# Fitting a helical minibinder to a UPF0236 family protein

A greasy surface interrupted by polar groups poses a double problem: a binder must cover the hydrocarbon while leaving each polar group either a partner or access to water. The site on this target, a UPF0236 family transposase-like protein from Lactobacillus helveticus, mixes aliphatic and aromatic side chains with charges and exposed loop backbone. All structures and binding effects described here are computed, and none has been measured.

The target sequence is: MESIIADIVKIIKSENNVLAREKALMCYFFDLMGELMKLALEEVDVGLVDETKKQGYQIEKKNKRSVVTVFGEISYWRRRYVCPGRKAKYPLDQLMGYDKYKRYSVLAVKNILQVSAVSTYRNTALAVNTLSSFNISHSQVGK

The starting 71-residue minibinder is: SLREMLEVAKEYEGEDKKTALLFLYIFAEFWYFVAPAFIFRSGGSEEEIEEVQEESLEVMEEALEELEELQ

The binder meets the target through its second and third helices. Each variant is built from and compared with the template, the best design so far, which is initially the starting sequence. Swaps carry forward only when a variant becomes the new template.

## Phe33 to Tyr

The bottom line on Phe33 to Tyr is poorer predicted binding. This phenylalanine, on the binder's second helix, nestles among target Met37, Leu41, Val67, Thr69, Tyr98 and Tyr101. Tyrosine keeps most of these neighbours and adds target Met96, but loses the aromatic partners. Its hydroxyl may be awkward to bury in so nonpolar a pocket.

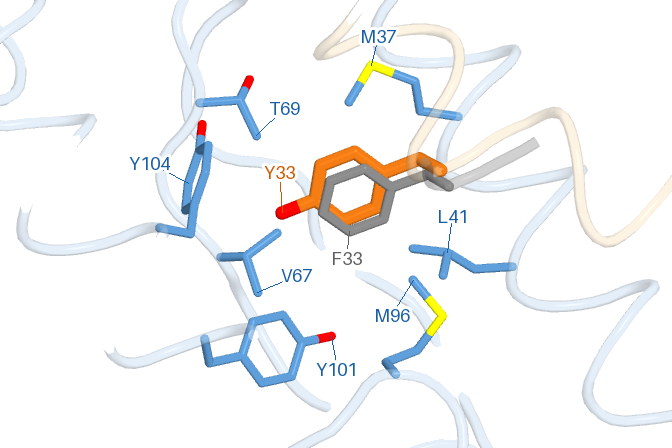
Binder Phe33 (gray) to Tyr (orange) is shown among target residues (blue) including Met37, Thr69, Met96 and Tyr101. Here and below, any dashes link polar atoms that lie close in one sampled model; the text goes by what most predictions agree on, which may be fewer bonds.

## Arg41 to Ser

The predicted effect of Arg41 to Ser on binding, judged against the template, is a reduction. Farther along the second helix, arginine lies against target Glu43 and forms a salt bridge with it. Serine, short and uncharged, finds no lasting partner, so the lost ion pair is a likely cause.

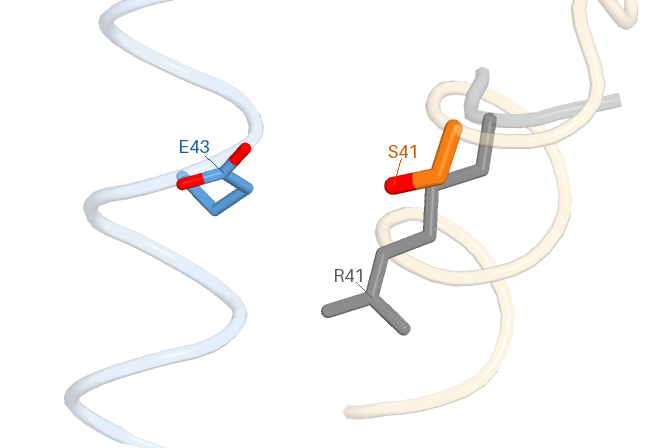
Binder Arg41 to Ser is shown beside target Glu43.

## Arg41 to Gly

Swapping Arg41 to Gly in the binder is predicted to weaken binding. The bridge to target Glu43 disappears again, and the binder shifts, its Tyr25 moving from target Ala108 and Ile112 to Val109. Glycine may also loosen the helix, but the missing bridge is what this variant shares with serine.

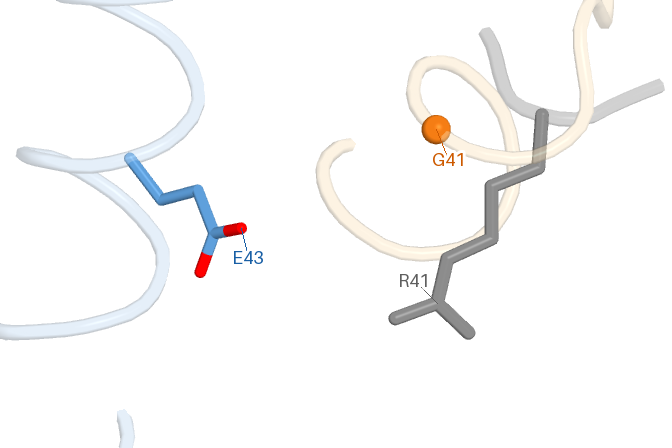
Binder Arg41 to Gly appears with target Glu43.

## Leu57 to Met

Against the template, Leu57 to Met is expected to lose on binding. Leucine on the third helix touches target Lys100, Tyr101 and Tyr104, of which methionine retains only Lys100, and the binder settles differently. Although both side chains are hydrophobic, the flexible, unbranched one may brace this stretch less well.

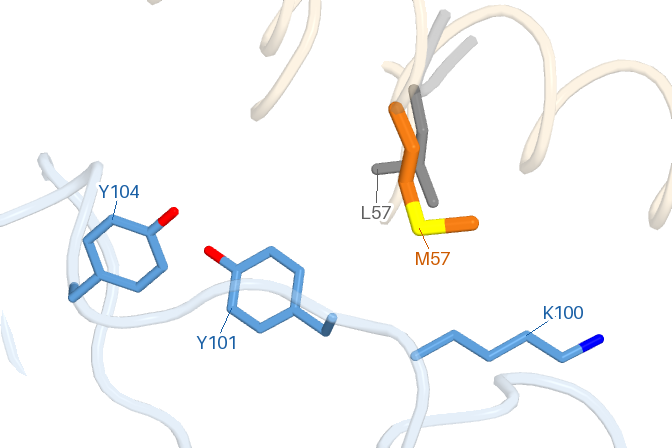
Binder Leu57 to Met is drawn with target Lys100, Tyr101 and Tyr104.

## Tyr32 to Trp

In terms of predicted binding, Tyr32 to Trp is a step backward. This second-helix tyrosine hydrogen-bonds to the backbone of target Met96 while resting against Met96 and Tyr101. Tryptophan adds contact with target Tyr98, but the hydrogen bond goes and the binder moves. Extra ring surface apparently cannot replace a well-placed polar group.

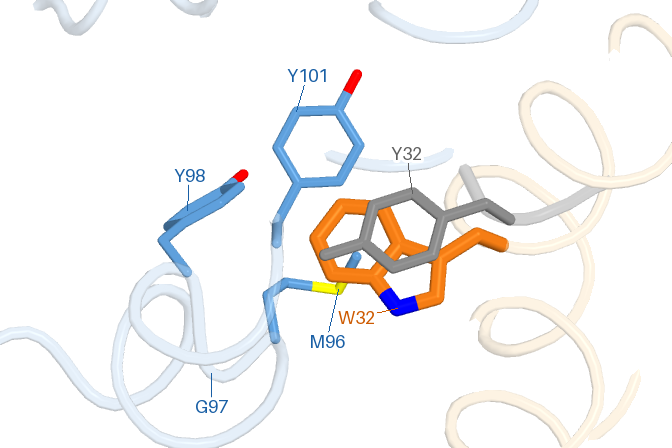
Binder Tyr32 to Trp is shown near target Met96, Gly97, Tyr98 and Tyr101.

## Phe23 to Gln and Glu46 to Phe

With Phe23 to Gln and Glu46 to Phe, the modelled interaction gains strength over the template. On the second helix, neither residue at position 23 holds a consistent contact. On the third, position 46 trades target Leu95 for Leu48, and binder Met60 now meets target Tyr101. An aromatic ring plausibly suits these leucines better than a carboxylate does, though either swap could be responsible. This variant becomes the template.

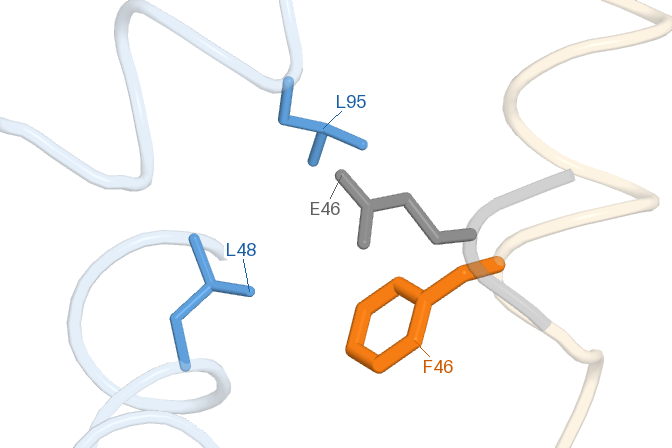
Binder Glu46 to Phe appears with target Leu48 and Leu95.

## Glu29 to Pro and Phe38 to Lys

The verdict on Glu29 to Pro with Phe38 to Lys is far poorer predicted binding. Both lie on the second helix. The glutamate fits against target Thr69, Val70 and Tyr101, hydrogen-bonding to the Val70 backbone and to Tyr101. Proline gives all this up and touches only target Tyr104, while binder Tyr32 and Phe33 lose some of their partners.

Position 38 makes no sustained contact before or after. Lost hydrogen bonds and a proline-distorted helix are the natural suspects, but the lysine may contribute.

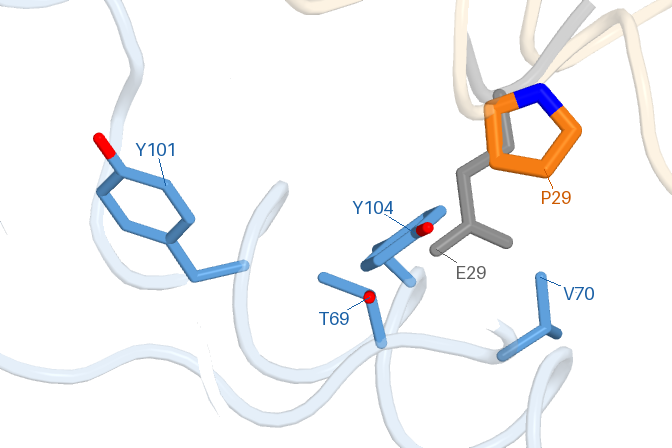
Binder Glu29 to Pro is drawn with target Thr69, Val70, Tyr101 and Tyr104.

## Glu61 to Ala

The computed effect of Glu61 to Ala on binding is roughly neutral. This third-helix glutamate both touches and hydrogen-bonds to target Tyr104, and alanine keeps only the touch. The bond seems to add little, perhaps because water can satisfy the same groups.

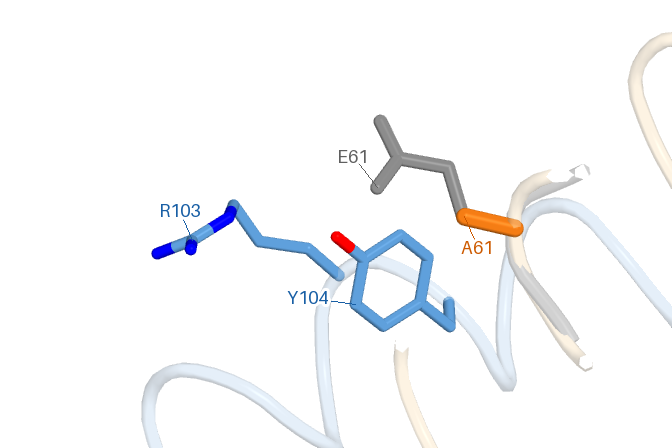
Binder Glu61 to Ala is shown beside target Arg103 and Tyr104.

## Glu29 to Lys and Phe30 to Tyr

Swapping Glu29 to Lys and Phe30 to Tyr is predicted to weaken binding severely. In the template, binder Phe30 sits among target Met33, Leu36, Met37 and Phe71, next in sequence to the hydrogen-bonding glutamate. The variant cannot be placed reliably on the target, so its contacts are unknown. Reversing a charge and pushing a hydroxyl into an oily patch could each do harm, and this pairing cannot separate them.

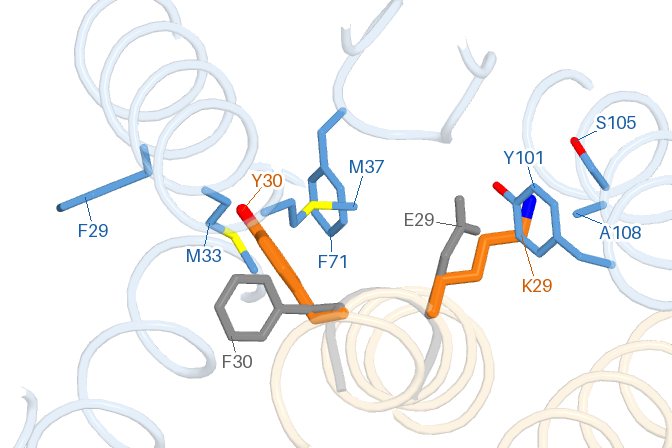
Binder Glu29 to Lys and Phe30 to Tyr are overlaid on the earlier design's pose, with target residues including Met33, Met37, Phe71 and Tyr101.

## Leu57 to Ile and Glu61 to Lys

Against the template, Leu57 to Ile with Glu61 to Lys likely ties on predicted binding. Isoleucine keeps target Tyr104 but lets go of Lys100 and Tyr101, and lysine leans on the same Tyr104 without a hydrogen bond. Since methionine at position 57 also sheds contacts and fares worse, contact loss alone does not explain these outcomes. Branching may matter, or the lysine may compensate.

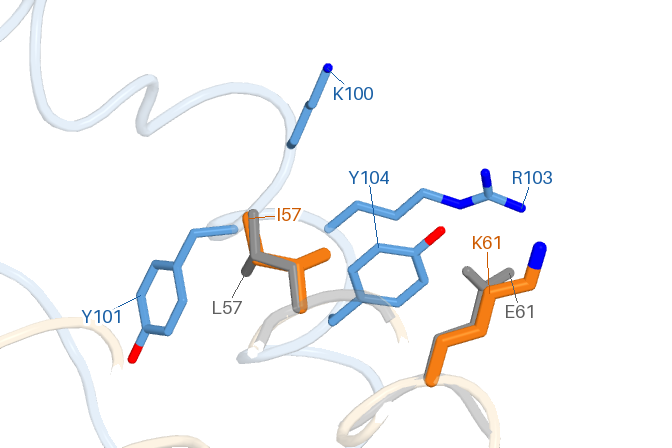
Binder Leu57 to Ile and Glu61 to Lys appear with target Lys100, Tyr101, Arg103 and Tyr104.

## Glu15 to Leu and Glu61 to Lys

In terms of modelled binding, Glu15 to Leu with Glu61 to Lys is neither a clear gain nor a clear loss. Position 15, early in the second helix, only grazes target Val118 and Ser119 with either side chain. Binder Lys61 again rests on target Tyr104 without the hydrogen bond. Neither negative charge appears essential.

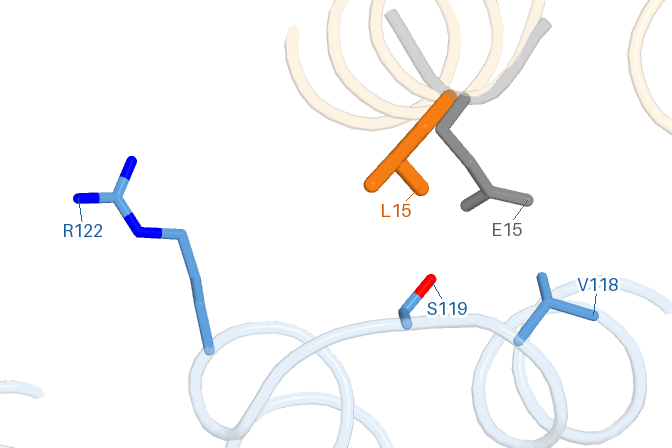
Binder Glu15 to Leu is shown near target Val118, Ser119 and Arg122.

## Phe40 to Leu and Glu54 to Gln

With Phe40 to Leu and Glu54 to Gln, the predicted interaction grows stronger than the template's. Phe40, on the second helix, by now only skims target Gly47, whereas leucine settles against target Val44. Position 54, on the third helix, has no regular partner in either form.

Elsewhere, binder Leu22 gains target Leu113, binder Leu64 gains target Ser105, and binder Glu61 leaves target Tyr104 for a salt bridge with Lys102. The smaller leucine may let the helices seat better, although the swaps are not tested apart. Both carry forward in the new template.

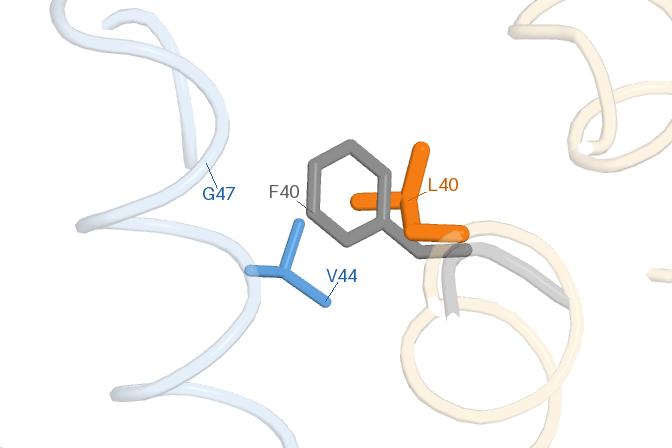
Binder Phe40 to Leu is drawn with target Val44 and Gly47.

## Phe33 to Leu and Gln53 to Asn

The bottom line on Phe33 to Leu with Gln53 to Asn is weaker computed binding. Of the broad pocket that phenylalanine fills, leucine reaches only target Met37 and Thr69. On the third helix, asparagine replaces a glancing contact with target Leu95 and Met96 by a hydrogen bond to the Leu95 backbone, and binder Pro36 and Glu50 gain contacts too. An underfilled pocket plausibly outweighs these additions, though the asparagine's own effect is unknown.

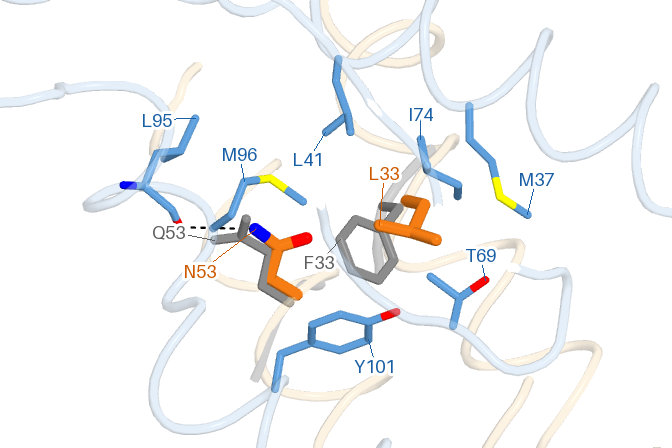
Binder Phe33 to Leu and Gln53 to Asn appear among target residues including Met37, Thr69, Leu95 and Met96.

## Gln53 to His

The effect of Gln53 to His on predicted binding is an improvement. Where glutamine merely brushes target Leu95 and Met96, histidine lies against Met96, and binder Phe33 additionally reaches target Ile74. A flat ring probably offers the methionine a better packing surface than a flexible amide does. Here a lone swap earns the credit, and the variant becomes the template.

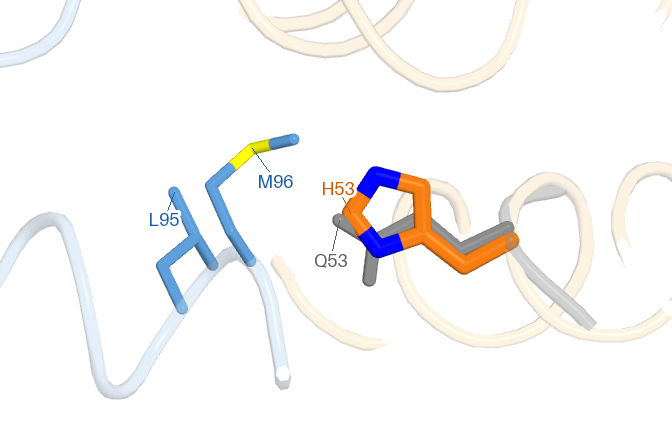
Binder Gln53 to His is shown with target Leu95 and Met96, the old binder superimposed on the new pose.

## Pro36 to Ser and Leu40 to Ala

Swapping Pro36 to Ser and Leu40 to Ala is expected to weaken binding greatly. On the template's second helix, proline lightly touches target Val44 and Met96, and leucine presses on that same valine. The variant has no dependable bound arrangement from which to read contacts. Stripping nonpolar cover from the valine could explain the loss, as could a change in helix shape without the proline.

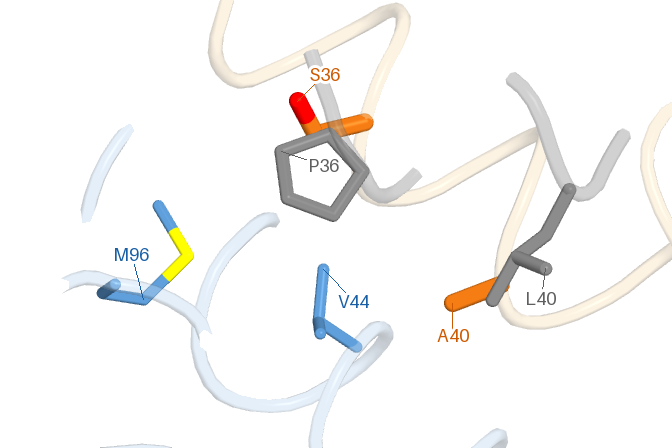
Binder Pro36 to Ser and Leu40 to Ala are drawn with target Val44 and Met96.

## Gln23 to Ser and Arg41 to Asn

Against the template, Gln23 to Ser with Arg41 to Asn loses on predicted binding. Binder Gln23 now rests on target Leu126. Serine touches target Thr130 instead, while binder Phe27 loses that threonine and binder Phe33 loses target Ile74. Asparagine hydrogen-bonds to target Glu43 but cannot form a salt bridge. This fits the other losses at position 41, though the serine may share the blame.

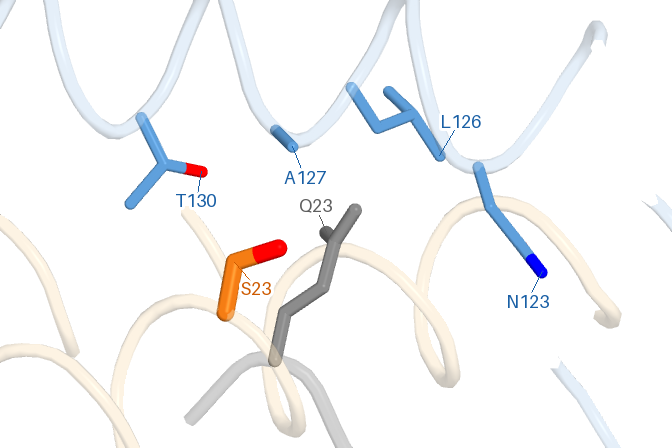
Binder Gln23 to Ser appears with target Asn123, Leu126, Ala127 and Thr130.

## The resulting design

The best design overall is the Gln53 to His variant, which also carries Phe23 to Gln, Phe40 to Leu, Glu46 to Phe and Glu54 to Gln. It is predicted to bind far better than the starting design, with a confidently modelled interface.

Its sequence is: SLREMLEVAKEYEGEDKKTALLQLYIFAEFWYFVAPAFILRSGGSFEEIEEVHQESLEVMEEALEELEELQ

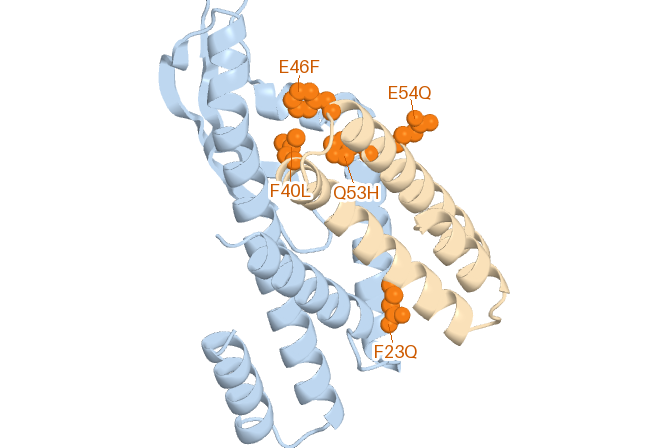
The final complex shows the target in pale blue and the binder in pale orange, with side chains that differ from the start as orange spheres.

## What this target wants from a binder

The predictions favor a well-fitted nonpolar face on the binder's second helix. Phenylalanine at position 33 fills the pocket around target Met37, phenylalanine at 30 covers the adjoining patch, and leucine at 40 meets target Val44, with proline at 36 nearby. On the third helix they favor histidine at 53 against target Met96, a branched hydrophobe at 57 and, on the evidence of a paired swap, phenylalanine at 46 against target Leu48.

The favored polar anchors are binder Glu29 for the target's Val70 backbone and Tyr101, binder Tyr32 for the target's Met96 backbone, and binder Arg41 for target Glu43. Binder positions 15 and 61 appear tolerant in the templates where they are tested.

The predictions argue against tyrosine at binder position 33, tryptophan at 32, methionine at 57 and short neutral residues at 41. Paired swaps also caution against leucine at 33, and the largest predicted losses accompany pairs that replace Glu29 or remove Pro36 and Leu40 together.